Scientist: The target is a bacterial DUF2132 domain-containing protein: MNEEQPKNPLHGITLKAVVEDLVERYGWANLSERIPIRCFELDPSIQSSLKFLRKTPWARKKVERLYVASLRKRQRTARRAALAAEARQAGAAEGQPPTPTEGLE

The starting binder is a nanobody, numbered sequentially along its chain: QVQLQESGGGLVQAGGSLRLSCAASGNTSSIHSAGWYRQAPGKERELVAGIGGGGRTYYADSVKGRFTISRDNAKNTVYLQMNSLKPEDTAVYYCAVRVISPGNPARLNSYWGQGTQVTVSS

Predicted complex (target, then binder):
Amino acid sequence: MNEEQPKNPLHGITLKAVVEDLVERYGWANLSERIPIRCFELDPSIQSSLKFLRKTPWARKKVERLYVASLRKRQRTARRAALAAEARQAGAAEGQPPTPTEGLE
Amino acid sequence: QVQLQESGGGLVQAGGSLRLSCAASGNTSSIHSAGWYRQAPGKERELVAGIGGGGRTYYADSVKGRFTISRDNAKNTVYLQMNSLKPEDTAVYYCAVRVISPGNPARLNSYWGQGTQVTVSS
Repeated sequence: MNEEQPKNPLHGITLKAVVEDLVERYGWANLSERIPIRCFELDPSIQSSLKFLRKTPWARKKVERLYVASLRKRQRTARRAALAAEARQAGAAEGQPPTPTEGLE
Repeated sequence: QVQLQESGGGLVQAGGSLRLSCAASGNTSSIHSAGWYRQAPGKERELVAGIGGGGRTYYADSVKGRFTISRDNAKNTVYLQMNSLKPEDTAVYYCAVRVISPGNPARLNSYWGQGTQVTVSS
């Protein structure tokens, strides 16, 4: 198995999908505070944002970086939740009450 | 709701000046940003100038250096100072504000004024 294959979290993800996700997650007001550009502050829409970002590489980079950071945070949270759920199921699958404390050691 | 009252339009000679005002009333505490737009006959509405929540200003290239947007928060009023006016500035000018929706920050409500005519004669 090749362990060096790069992970590109933006592979196969359109700029439209990035912007839609960020808007749903942060809202236009919070997004404009994080990345203060005209399309987020004055005429917030998906269409106006795509038009601006496609011709403005520095802004696109900021948007993409915020998306990647948010995605990685969500992946860490999901993994922790899955591990916690596995621990609960393992405890329930034992099916035995805990042994009472035996006292002195 | 927000209600907008525009004023200051009219007829002026080329090279002259006008100051547009947009007074907001109603539930104004959540205004995020404001802007002036214009529409000439047969053309699409375009942003002229805008001011964001942090005070950043934005201008169309055609008006940079001639127009200035400003805001008086105590009066809930946005101004557009228009200097060195040209016949191509002739249009209906609209004020718009964006208001943050309580409880849903992914939604901004937009409120528009009725428009004020600016006519620049040569």

How does it sit?

Colleague: The structures and the direction of every binding change are computed predictions, unconfirmed by measurement. Binder Y58, in CDR2, lies against target I37, R38, E41 and L42, with framework L47 also touching R38 and L42. In CDR1, H32 meets target A29, and S33 hydrogen-bonds to the E41 backbone. CDR3 forms a salt bridge from R98 to target D43 and reaches target V23, W28 and P44.

Scientist: What does P105G+L108V+N109T do in CDR3?

Colleague: It ranks higher and becomes the template, the design that further replacements build on. G105 keeps the backbone hydrogen bond with target W28, V108 still rests on W28 and P44, and position 109 remains without a lasting contact. Binder N104 gains a hydrogen bond to target E24, while framework Y37 loses one to D43. Smaller residues may let the loop settle better.

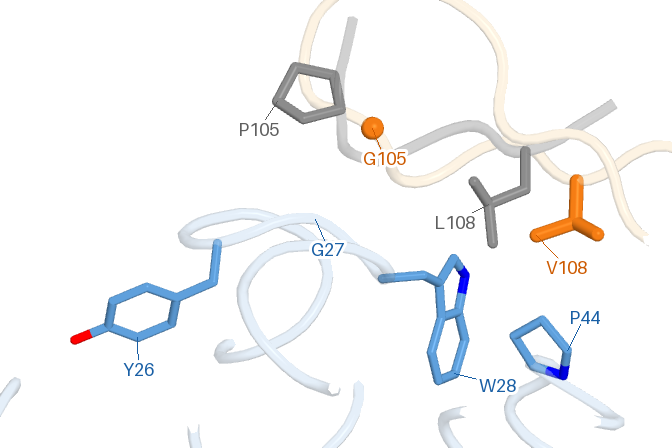
L108V and P105G near target W28 and P44, with old side chains gray, new ones orange and target residues blue. Only one of the repeated predictions is pictured each time, with dashes for its possible hydrogen bonds; some don't hold up in repeat predictions, and the text doesn't count them.

Scientist: And R56G+N104T+A106S?

Colleague: That ranks far lower, with no reliable pose. Glycine removes the CDR2 side chain resting on target P36, and threonine may not reach target E24 as N104 does. Either could contribute.

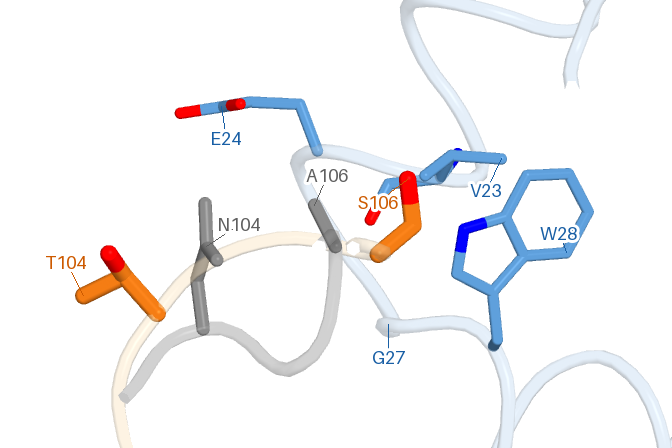
A106S and N104T laid onto the template's pose, near target V23, E24 and W28.

Scientist: How about S33G+G50A+G53R+Y59N?

Colleague: It is expected to hurt greatly, and the binder cannot be placed with confidence. G33 lacks serine's hydroxyl for bonding to the target E41 backbone. The three CDR2 positions only graze target L42, E41 and R38 in the template, so their share is unclear.

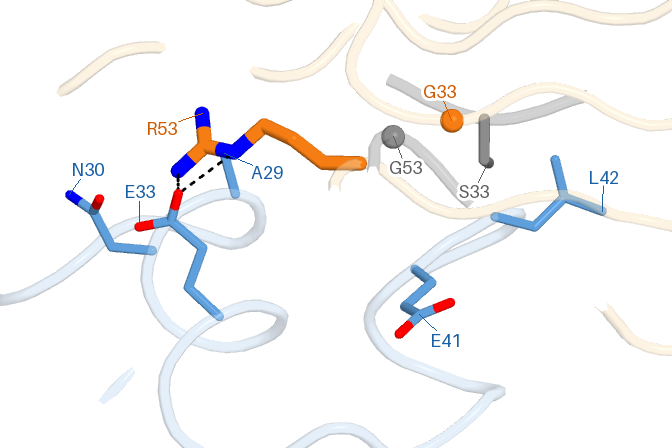
S33G and G53R near target A29, E41 and L42.

Scientist: What happens with Y58W+A106M?

Colleague: The design ranks far lower and has no dependable pose. Besides its packing, binder Y58 hydrogen-bonds to target E41 and the P36 backbone. Tryptophan is bulkier and lacks the hydroxyl, so it may fit poorly, though methionine could also disturb CDR3.

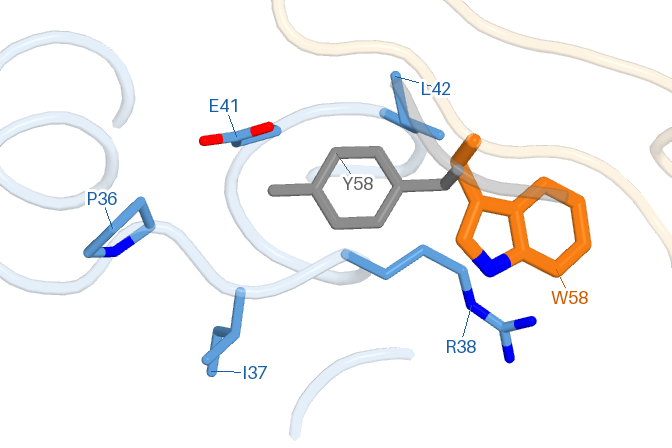
Y58W beside target P36, I37, R38, E41 and L42.

Scientist: Take R98W+N104A+A106I+V108W.

Colleague: Expect it to hurt badly. Its placement is uncertain, but it removes the side chains that pair with target D43 and E24. It also adds bulk near target W28 and P44, which might crowd the loop.

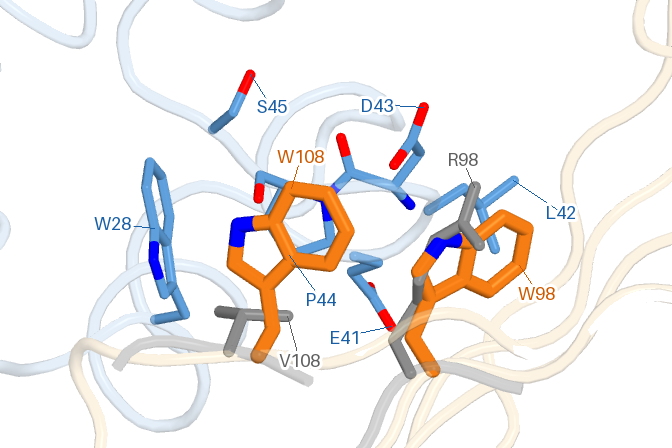
R98W and V108W around target W28, D43 and P44.

Scientist: Where does H32V+I100M+A106M land?

Colleague: Far lower, without a trustworthy pose. In the template, H32 hydrogen-bonds to the backbone of target F40 and E41, which valine's side chain cannot do. Flexible methionine may also cover target W28 and A29 less snugly than binder I100.

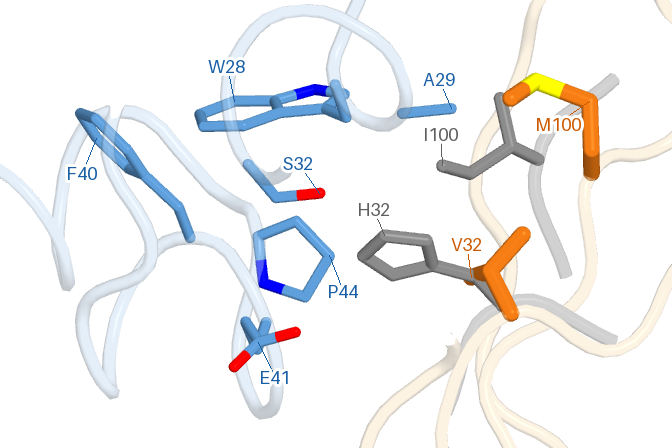
H32V and I100M laid onto the template's pose, near target W28, A29, F40 and E41.

Scientist: What about H32Y+A34M, both in CDR1?

Colleague: This pair is expected to help, and gives the new template. Y32 keeps the hydrogen bond to the target F40 backbone, trades the E41 bond for one to S32, and reaches P44. A longer polar ring plausibly suits that span. M34 has no persistent target contact, so its contribution is unknown. Binder S33 shifts its bond from the target's E41 backbone to that of L42, which binder R98 releases.

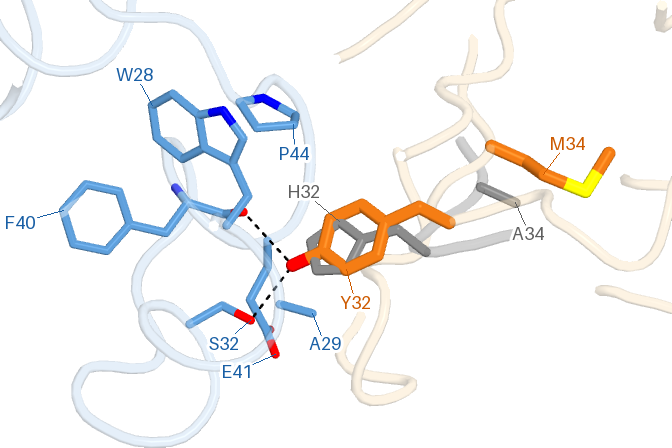
H32Y and A34M with target A29, S32, F40, E41 and P44.

Scientist: And G105R+V108G?

Colleague: It ranks much lower. R105 keeps the backbone bond with target W28 and adds bonds to the R25 and Y26 backbones. However, G108 gives up valine's packing on target W28 and P44, and binder Y32 loses S32 and P44. The added hydrogen bonds apparently cannot make up for the lost contacts.

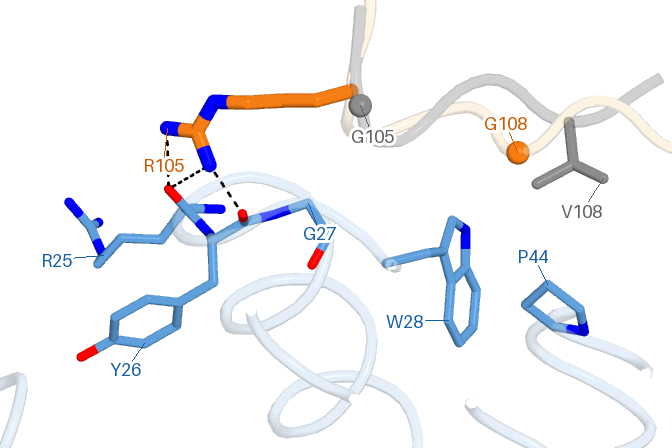
G105R and V108G beside target R25, Y26, W28 and P44.

Scientist: How does G52S+V108D fare?

Colleague: It is expected to hurt severely, and no convincing pose emerges. Aspartate puts a charge where valine covers the nonpolar rings of target W28 and P44, probably a poor match. Serine may also crowd the spot where binder G52 brushes target E41 and L42.

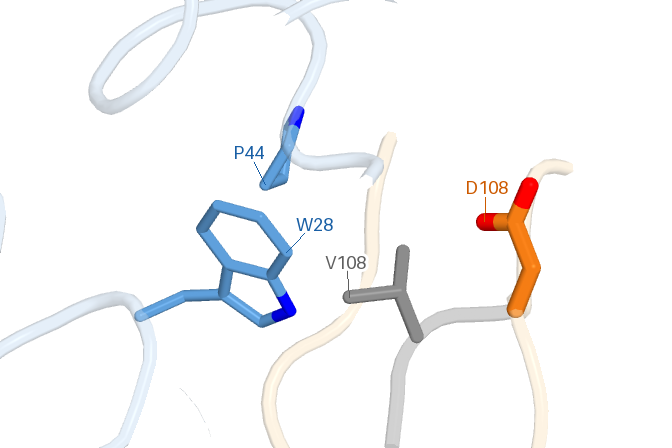
V108D laid onto the template's pose, beside target W28 and P44.

Scientist: What of A106S+V108I?

Colleague: That design ranks lower. Position 106 still touches target V23 and bonds through its backbone to W28, while I108 still lies on W28 and P44. These unchanged contacts do not explain the drop.

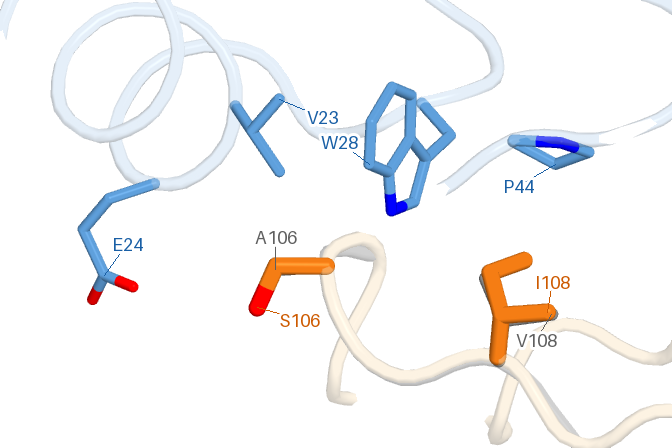
A106S and V108I near target V23, W28 and P44.

Scientist: Suppose the replacements are Y32F+G52R+G105P.

Colleague: They rank far lower, leaving the pose unresolved. Phenylalanine lacks the hydroxyl that presumably bonds to target S32, arginine adds bulk beside target E41 and L42, and proline stiffens CDR3. The starting design accommodates that proline, so it is unlikely to be the whole cause.

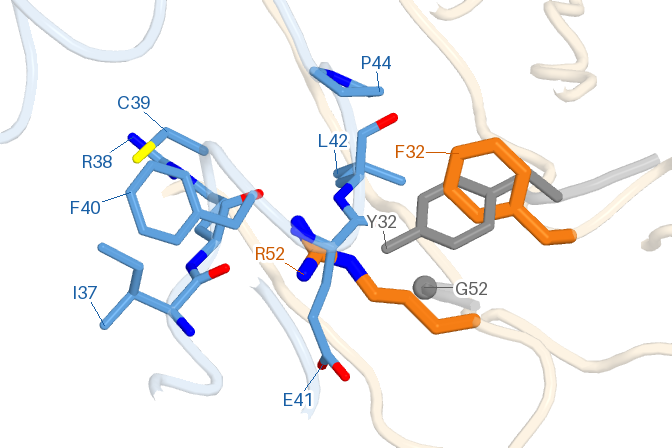
Y32F and G52R laid onto the template's pose, near target F40, E41, L42 and P44.

Scientist: And S33T+G52R?

Colleague: Again far lower, with no credible placement. Threonine adds a methyl where S33 sits against target L42. Every design so far with a side chain at binder position 52 fares poorly, suggesting little room there, although none changes it alone.

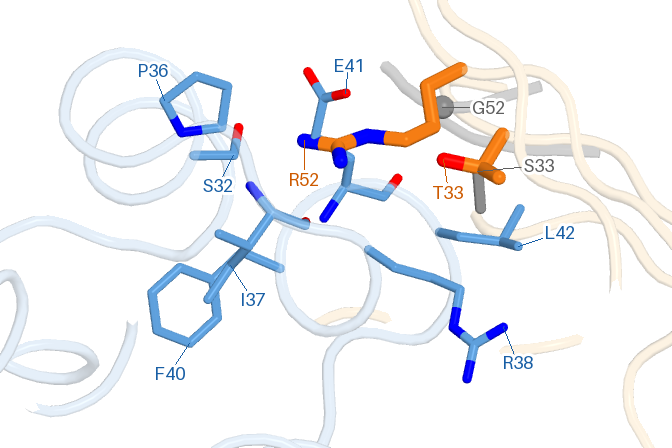
G52R and S33T laid onto the template's pose, near target R38, E41 and L42.

Scientist: What does Y32H+G53S+R98K+V99A give?

Colleague: A design that ranks higher and takes over as the template. H32 again hydrogen-bonds to the target F40 and E41 backbones, and binder S33 returns to the E41 backbone. K98 lies against target L42 and P44 without arginine's salt bridge to D43, so that bridge seems dispensable. S53 only skims target E41, and A99 makes no stable contact. Since histidine returns alongside three other replacements, this does not show that it beats tyrosine.

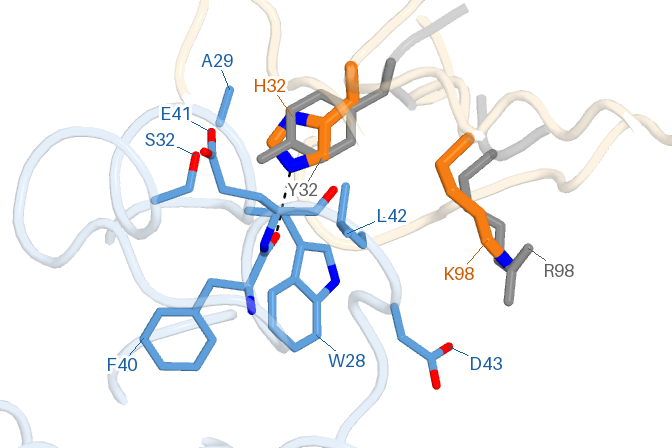
Y32H and R98K with target F40, E41, L42 and D43.

Scientist: How about H32V+I51H+Y59S+G105E?

Colleague: That is expected to hurt a great deal, and the binder sits differently. V32 touches target E41 but loses histidine's hydrogen bonds. The backbone bonds from binder positions 59 and 105 to target R38 and W28 also disappear, and H51 finds no lasting partner. With the whole pose altered, no single replacement can be blamed.

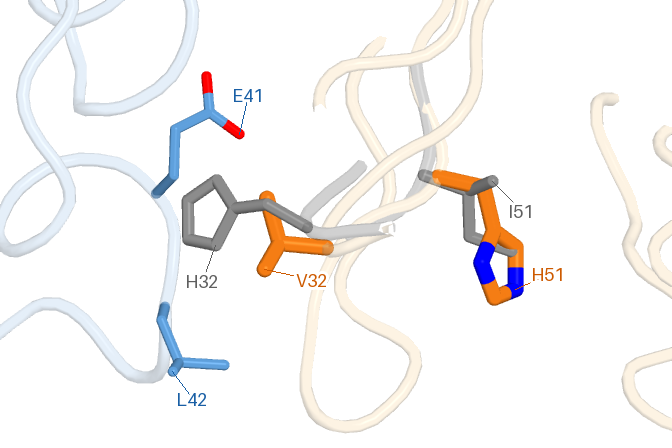
H32V and I51H near target E41 and L42, with the old binder laid onto the new pose.

Scientist: And H32F+G105V?

Colleague: It ranks lower. V105 retains the backbone bond with target W28 and adds contact with G27. F32 rests on target A29 and E41 without histidine's hydrogen bonds, and binder I100 loses A29. This suggests that a ring at position 32 benefits from a polar group.

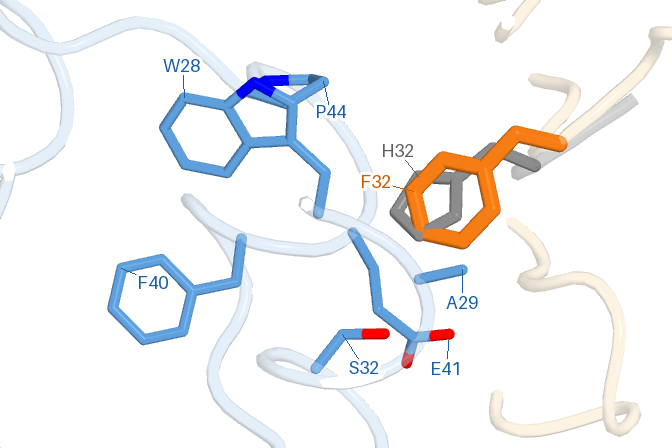
H32F among target W28, A29, F40 and E41.

Scientist: What about Y58R+A106I?

Colleague: It is expected to hurt heavily, and the pose is too uncertain to read. Arginine could in principle pair with target E41, but it gives up tyrosine's broad ring and brings positive charge near target R38. Isoleucine may also crowd CDR3 beside target W28.

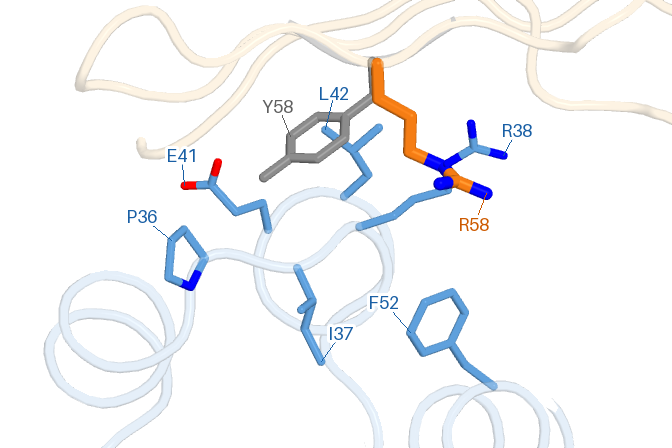
Y58R laid onto the template's pose, near target P36, I37, R38, E41 and L42.

Scientist: Which design is best overall?

Colleague: The one carrying A34M+G53S+R98K+V99A+P105G+L108V+N109T. It ranks far higher than the start, with moderate confidence in its predicted interface: QVQLQESGGGLVQAGGSLRLSCAASGNTSSIHSMGWYRQAPGKERELVAGIGSGGRTYYADSVKGRFTISRDNAKNTVYLQMNSLKPEDTAVYYCAVKAISPGNGARVTSYWGQGTQVTVSS

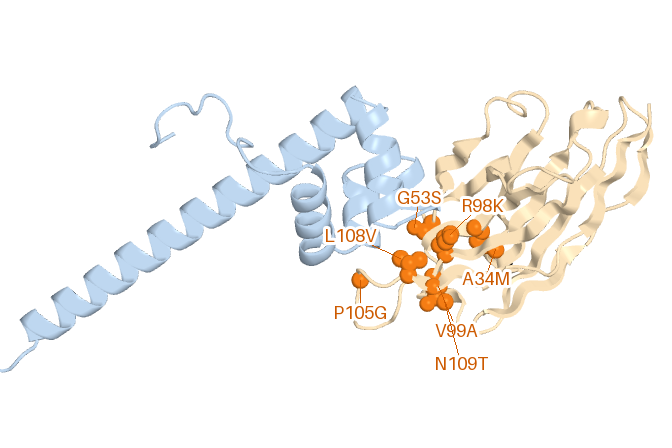
The whole final complex, with the target pale blue, the binder pale orange and side chains that differ from the start as orange spheres.

Scientist: So what does this target want from a binder?

Colleague: The predictions favor covering two patches. Along target P36 to L42, they favor tyrosine at binder position 58 for both packing and hydrogen bonding, supported by L47 and R56. The target backbone there suits a small serine at 33 and a ring that can donate a hydrogen bond, histidine or tyrosine, at 32. Around target W28 and P44, they favor compact nonpolar packing from binder V108 and I100, with small G105 and A106 bonding through their backbones. Lysine or arginine at 98 can lie against target P44.

Designs rank lower when they carry a purely nonpolar residue at 32, a side chain at 52, a substitute for Y58 or anything larger than alanine at 106, and when V108 is enlarged, charged or stripped to glycine. Every design combines replacements, so these preferences are inferred from recurring patterns.